# Swapping side chains on a minibinder against a bacterial DUF4254 domain-containing protein

Target sequence, possibly one domain of the full protein: MKRLAIPLLALLAHQGILSTAGAAPEDKPEAAEMLSFFEERIPEALVLLRYTKANEPIDYYEEMVEDFSGVVWEYRSLAEEEGAEHAEKFLAKIRLDYQINALVHTWHTLENNDPERDAIRTRLKDKLAARIDLQIRNGKAEIRRLRAEIHELKTRREEEIEEFVAGEFDEKEESEEDEPVEPNDGDSDR

Starting minibinder, 87 residues: MEDINIAFIPPGPGSFPMLAPVKPIKVDEEKGTIEYRATLYVLVNGKVYELTADVTVPSKLDEDELYAAVREKVTAALNKQIEELRK

The site was largely helical. One stretch of the target offered nonpolar surface at Pro43, Leu46, Val47, Leu48 and Tyr51. Another ran from Gln99 to Thr109, followed by a loop bearing acidic Glu111 and Asp114, then helical Glu116, Ile120 and Arg123. The binder met this surface with strands, loops and its first helix.

All structures and outcomes were computed rather than measured, with each effect judged by comparing predicted interfaces.

## Candidate 1: E63W

Glu63, in the binder's first helix, lay against target Met1 and hydrogen-bonded to its backbone. With tryptophan there, predicted binding was weaker, and the starting design remained the running best. The candidate could not be placed reliably on the target. Loss of the hydrogen bond or the bulk of the ring may have been responsible.

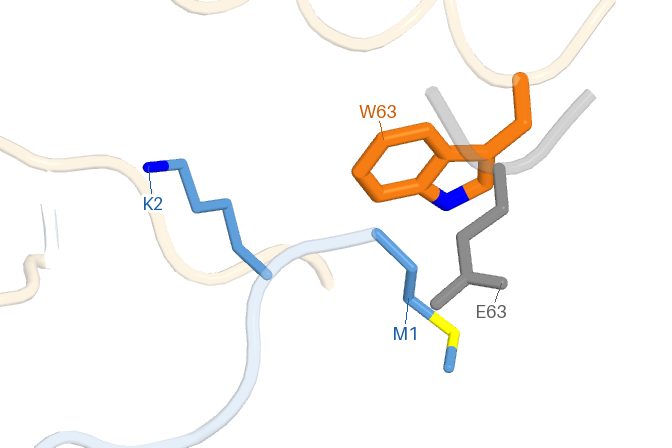
E63W near target Met1 and Lys2, with the old side chain gray, the new one orange and target residues blue. Throughout, dashed lines are the polar contacts of just the one model drawn; the text counts only contacts that most of the models share.

## Candidate 2: N5D

Binder Asn5 sat in a loop, only grazing target Arg3 and Tyr51. Computed binding went down sharply with aspartate, and the swap was dropped. No dependable pose emerged. Aspartate is similar in size but adds a charge and removes a hydrogen-bond donor; the faint original contacts did not explain so large an effect.

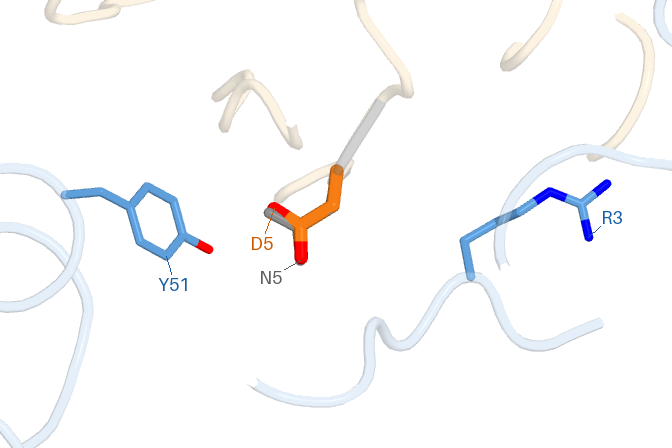
N5D overlaid beside target Arg3 and Tyr51.

## Candidate 3: N5L, E63A and D64S

Leucine replaced binder Asn5, near target Arg3 and Tyr51. In the binder's first helix, alanine replaced Glu63, the partner of target Met1, and serine replaced Asp64, which had no lasting contact. The trio underperformed badly in silico and was set aside. Its placement was uncertain, and no single swap could be blamed.

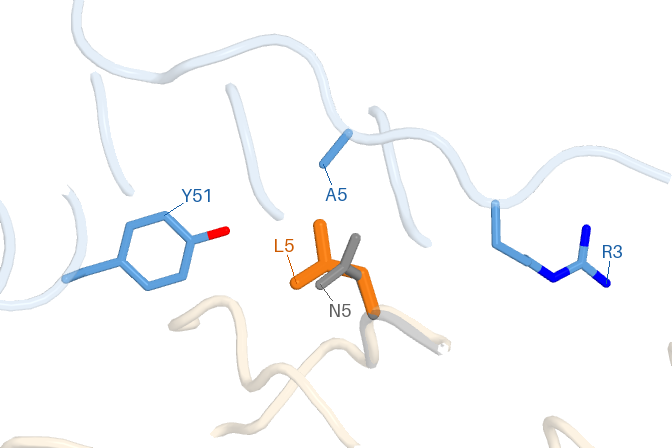
N5L overlaid beside target Arg3, Ala5 and Tyr51.

## Candidate 4: D64A, Y67R and A76E

Asp64, Tyr67 and Ala76 all lay in the binder's first helix, none in regular contact with the target. Swapping them together made predicted binding much stronger, and this candidate became the running best.

Of the new residues, only Arg67 reached the target, brushing Glu111 and Asp114. Elsewhere, binder Asn5 settled against target Thr109, and binder Ala7 against target Glu116 and Ile120. Binder Ile9 left target Glu116, binder Pro17 left target Thr106, and binder Ser15 lost its backbone hydrogen bond to target Arg123. Removing an acid and adding a base may have suited the target's acidic loop, but the three contributions could not be separated.

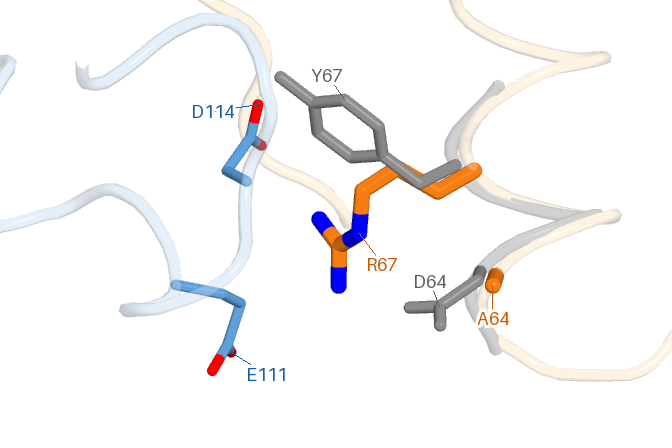
Y67R and D64A overlaid, with target Glu111 and Asp114.

## Candidate 5: R71M

From the binder's first helix, Arg71 formed a salt bridge with target Asp114 and rested on target Pro115 and Glu116. The methionine version was a far poorer predicted binder and was discarded. It had no trustworthy pose. Methionine is long and flexible but neutral, which suggested that arginine's charged tip mattered.

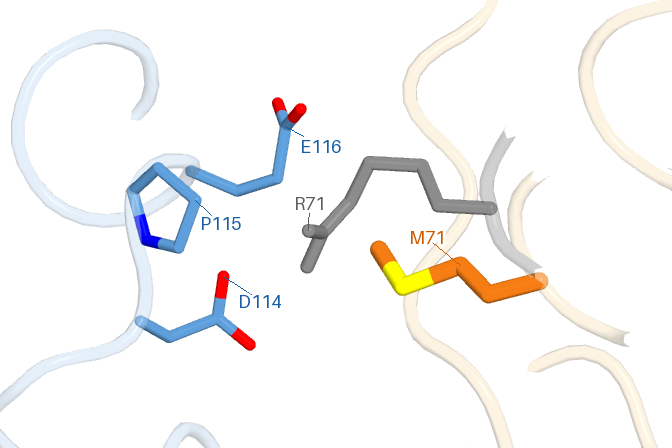
R71M beside target Asp114, Pro115 and Glu116.

## Candidate 6: I82V

Ile82, late in the same binder helix, made no persistent target contact. Trimming it to valine was computed to be favorable, and the swap joined the running best.

Val82 also stayed off the target. Binder Leu19 gained a backbone hydrogen bond to target Thr106, while binder Tyr41 lost contact with target Tyr51 and Ala54. An adjustment of the binder's own packing was plausible, though the contacts gave no direct explanation.

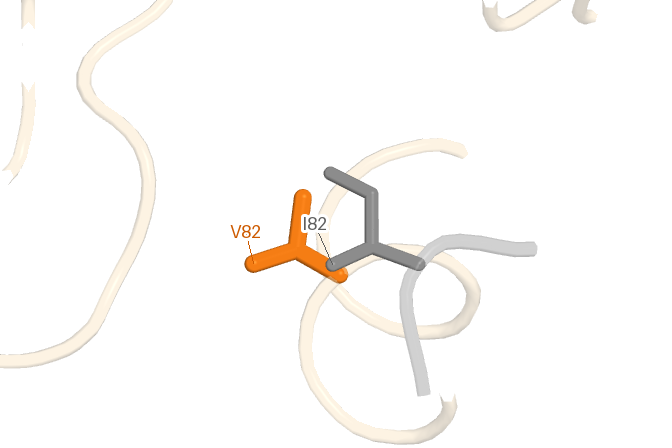
I82V, with no target residue near enough to draw.

## Candidate 7: A20G

Binder Ala20, a loop residue without a steady target partner, became glycine. Computed binding hardly moved, so alanine stayed.

Gly20 skimmed target Tyr51 and Asn55, and the pose shifted. Binder Ala7 moved from target Ile120 to Thr109, which binder Asn5 left, and binder Ile9 traded target Arg123 for Thr106 and Leu110. These gains and losses may have cancelled.

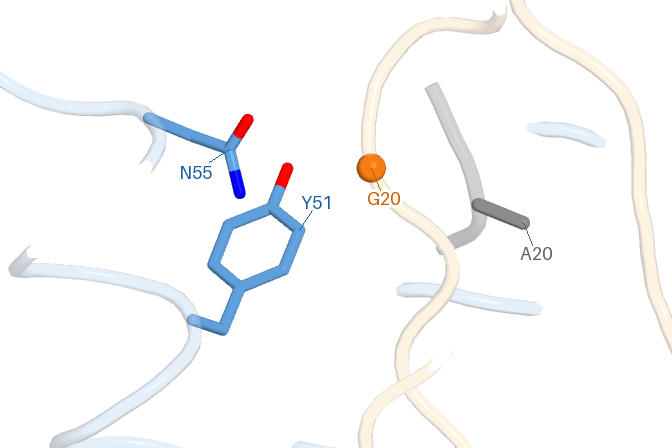
A20G overlaid beside target Tyr51 and Asn55.

## Candidate 8: I9L

Ile9, in a binder loop, leaned on target Arg123. Its isomer leucine underperformed in silico and was not kept. Leu9 still met that arginine, and binder Ala7 even gained a backbone hydrogen bond to target Glu116, so the contacts left the decline unexplained. Isoleucine's branching next to the backbone may have supported the loop better.

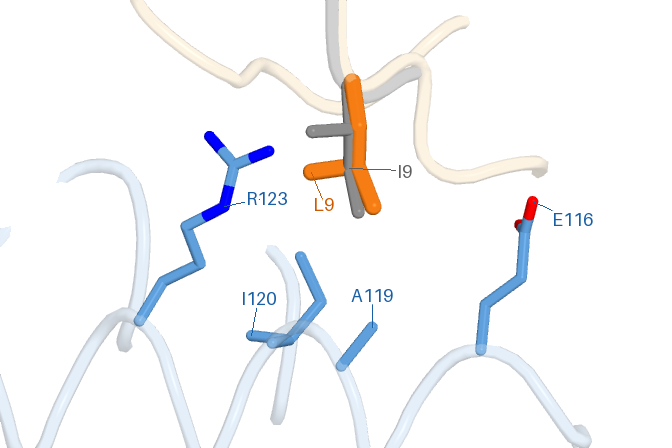
I9L among target Glu116, Ala119, Ile120 and Arg123.

## Candidate 9: N5D, S15Q and P17K

In the binder's loops, Asn5 touched target Thr109 and Ser15 hydrogen-bonded to target Arg123. Pro17, on its first strand, lay against target Leu103 and Arg123. Predicted binding was much weaker after the three swaps, and none was retained.

The binder shifted, with Asp5 and Lys17 finding no stable partner and Gln15 scarcely reaching target Arg123. Binder Ala7, Ile9 and Leu19 also lost contacts. Lysine may have been repelled by the target arginine, but N5D had been very costly alone in the starting design and could have sufficed.

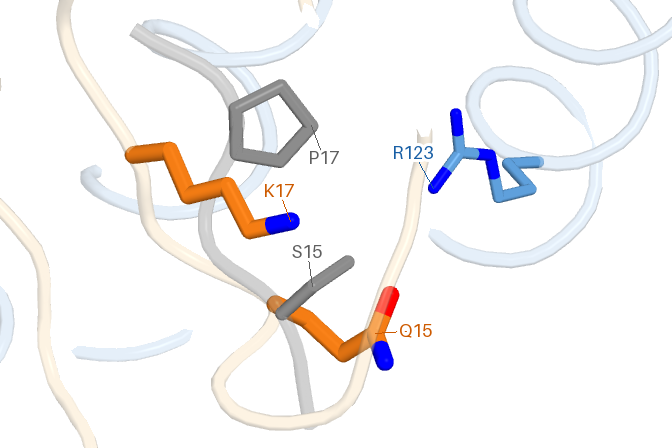
P17K and S15Q overlaid beside target Arg123.

## Candidate 10: R71Y

Tyrosine replaced binder Arg71, which paired with target Asp114 and lay along target Pro115 and Glu116. The swap was computed to be highly unfavorable, and arginine stayed. No convincing pose was found. Neither an aromatic ring nor methionine had stood in for arginine, pointing again to the salt bridge.

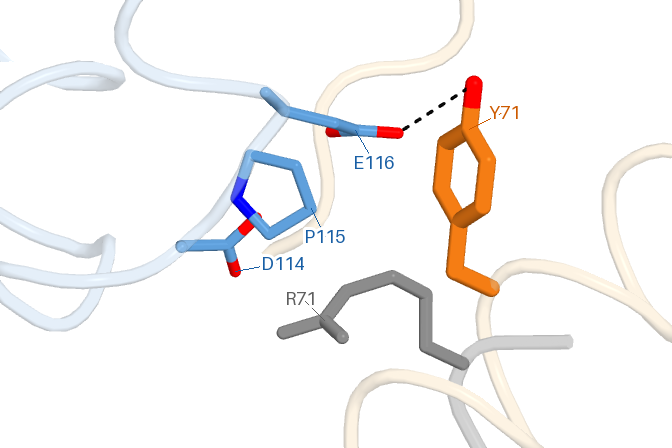
R71Y beside target Asp114, Pro115 and Glu116.

## Candidate 11: V48I

Val48, on the binder's fourth strand, nestled against target Pro43, Leu46 and Val47. Computed binding went down with isoleucine, leaving the running best unchanged.

Ile48 kept the latter two contacts but lost target Pro43. Binder Phe16 gained target Leu48, while binder Leu19 lost its backbone hydrogen bond to target Thr106. The extra carbon may have disturbed an already snug fit.

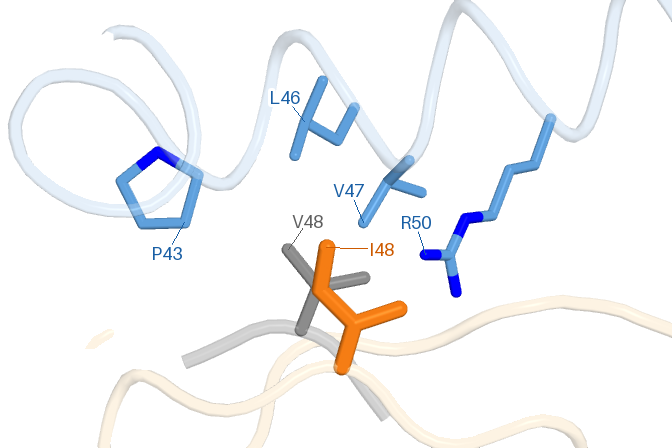
V48I against target Pro43, Leu46, Val47 and Arg50.

## Candidate 12: P17A

Binder Pro17 contacted target Leu103 and Arg123 from the first strand. The alanine candidate outperformed the running best in silico and took its place.

Ala17 had no consistent target contact, and binder Leu19 let go of target Tyr51 and Thr106. However, binder Met18 now reached target Leu8 and Ala102, and binder Ala7 gained a backbone hydrogen bond to target Glu116. Proline restricts the backbone, so a small, neutral replacement may have let the neighboring methionine seat better. Lysine's different showing here had come with a charge and two other swaps.

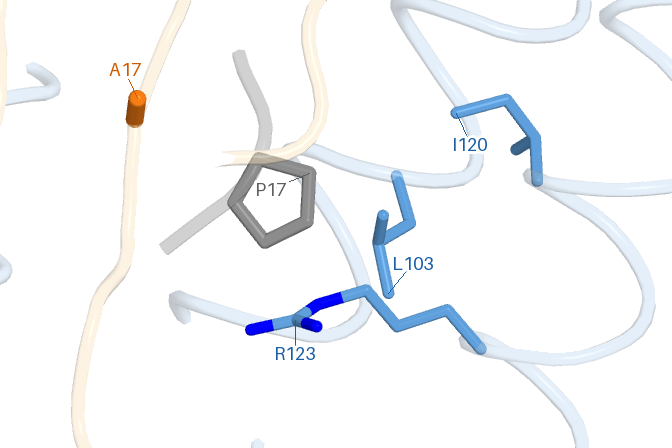
P17A near target Leu103, Ile120 and Arg123.

## Candidate 13: F16Y, Y41F and R67E

Binder Phe16, on the first strand, touched target Glu44, Val47, Gln99 and Ala102. Binder Tyr41, on the third, met target Arg50 and Tyr51, while binder Arg67 brushed target Glu111 and Asp114. Changing all three gave a much poorer predicted binder, which was dropped.

Both rings largely kept their partners, although Tyr16 lost target Gln99. Glu67 put a negative charge near target Glu111, and binder Ala7 lost its hold on target Glu116. Repulsion was a reasonable suspect, as was the cost of burying Tyr16's hydroxyl, but neither was tested alone.

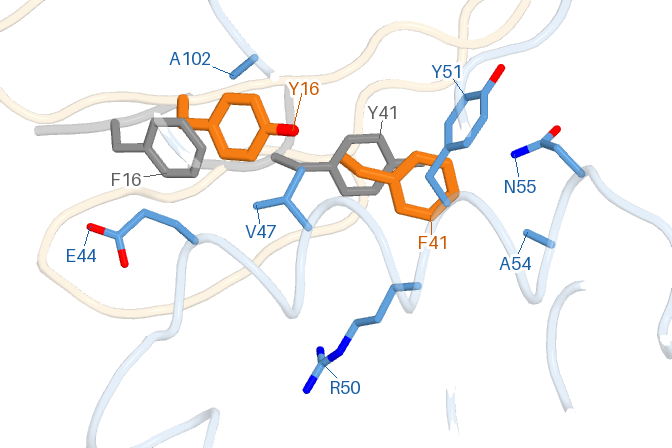
F16Y and Y41F with target Glu44, Val47, Arg50, Tyr51 and Ala102.

## Candidate 14: P10V

Pro10, in a binder loop, made only glancing contact with target Arg123. Valine left predicted binding about level and was not adopted. Val10 formed a backbone hydrogen bond to that arginine, a gain perhaps offset by a more flexible loop.

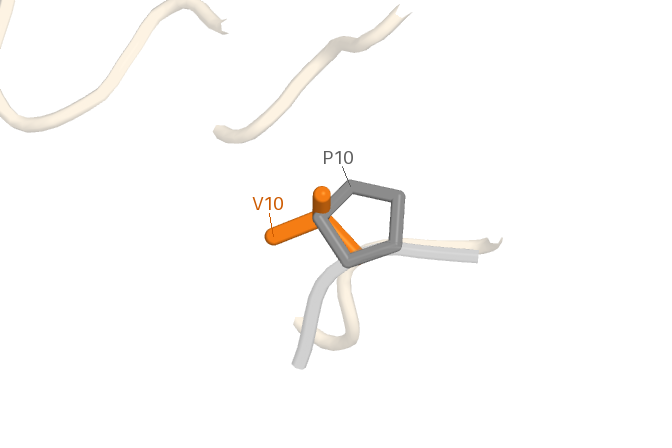
P10V, with no target residue close enough to show.

## Candidate 15: A7K, M18Q and L43N

Binder Ala7 fitted against target Leu110, Glu116 and Ile120, with a backbone hydrogen bond to the glutamate. On the binder's strands, Met18 lay among target Leu8, Val47, Leu48, Tyr51, Ala102 and His105, and Leu43 covered target Pro43 and Glu44. Computed binding fell steeply with the three swaps, and the running best stood.

The complex could not be modelled with confidence. Polar side chains probably suited these largely nonpolar contacts poorly, though each swap's share was unknown.

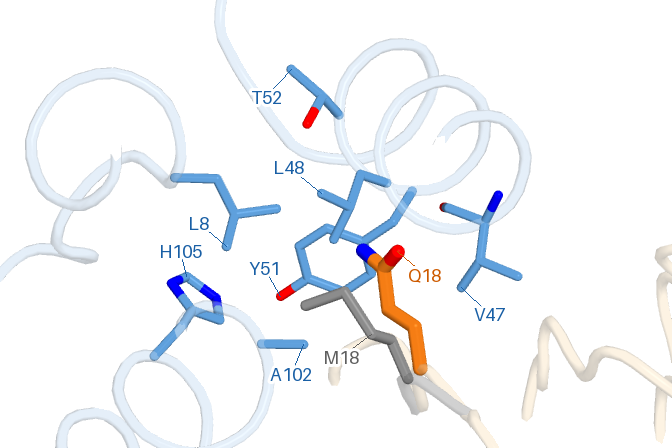
M18Q overlaid among target Leu8, Val47, Leu48, Tyr51, Ala102 and His105.

## Candidate 16: R67H

Binder Arg67 hovered at the edge of target Glu111 and Asp114. Histidine performed about equally in silico, so arginine remained. His67 just reached target Asp114, and binder Glu63 no longer sat near the like charge of target Glu111. Since histidine is mostly neutral, a positive charge here appeared dispensable, which cautioned against crediting candidate 4 to arginine's charge.

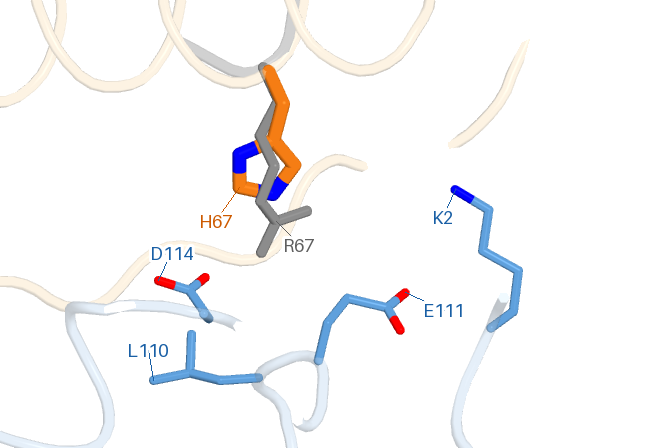
R67H near target Lys2, Leu110, Glu111 and Asp114.

## Candidate 17: A7L

Leucine replaced binder Ala7, the loop residue against target Leu110, Glu116 and Ile120. The swap was computed to be roughly neutral and was not carried forward. Leu7 kept the backbone hydrogen bond and the last two partners, while binder Ile9 lost target Ile120. The larger side chain seemed to redistribute packing without improving it.

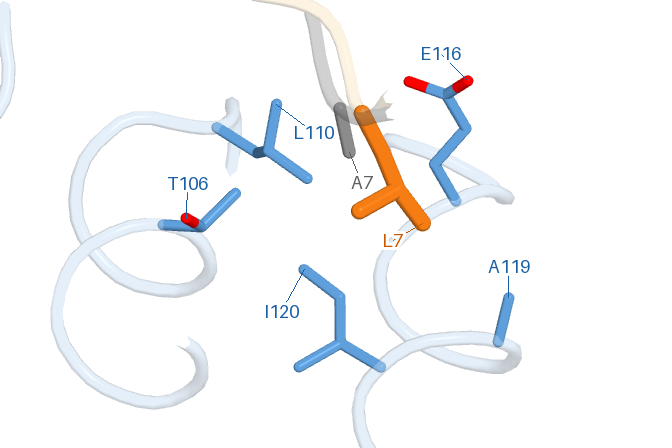
A7L among target Thr106, Leu110, Glu116, Ala119 and Ile120.

## Candidate 18: A7K

Lysine replaced the same binder alanine beside target Leu110, Glu116 and Ile120. Predicted binding was far weaker, and alanine was retained.

The pose shifted, leaving Lys7 on target Thr109 without the backbone hydrogen bond, and binder Ile9 came off target Ile120 and Arg123. Because leucine had been tolerated, charge on a nonpolar patch was a likelier cause than bulk alone, despite the nearby glutamate.

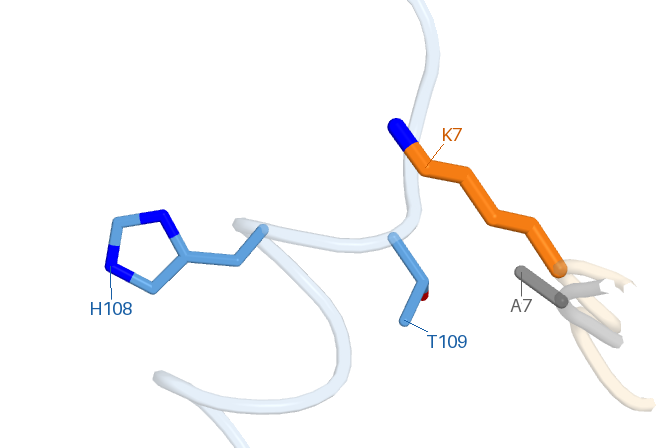
A7K overlaid beside target His108 and Thr109.

## The final design and what the target wants

Candidate 12 was the overall best, carrying P17A, D64A, Y67R, A76E and I82V. Its interface was confidently modelled, and its predicted binding was far stronger than the starting design's.

Final sequence: MEDINIAFIPPGPGSFAMLAPVKPIKVDEEKGTIEYRATLYVLVNGKVYELTADVTVPSKLDEAELRAAVREKVTEALNKQVEELRK

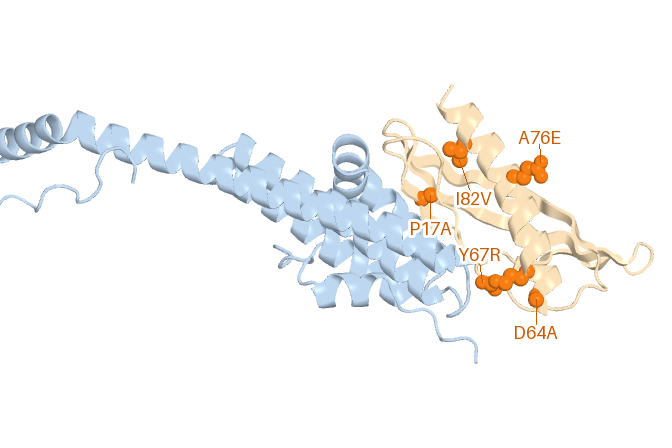
The final complex, with the target pale blue, the binder pale orange and side chains changed from the start as orange spheres.

The predictions favored a nonpolar center, with binder Phe16 and Met18 spanning target Val47 and Ala102, flanked by binder Tyr41, Leu43 and Val48. At the target's acidic loop they favored binder Arg71, which ended up salt-bridged to target Asp114 and Glu116. In the binder's loops they preferred Asn5 on target Thr109, alanine or leucine at position 7, and Ile9 against target Ile120 and Arg123, with binder Ser15 adding a backbone hydrogen bond to that arginine.

They disfavored aspartate at binder position 5, lysine at 7, tryptophan at 63 and the neutral replacements tried at 71. Even the conservative I9L and V48I carried a cost. The computed gains came from residues with little or no target contact afterward, such as Ala17 and Val82, so the predictions favored preserving the main contact residues while adjusting the framework that held them.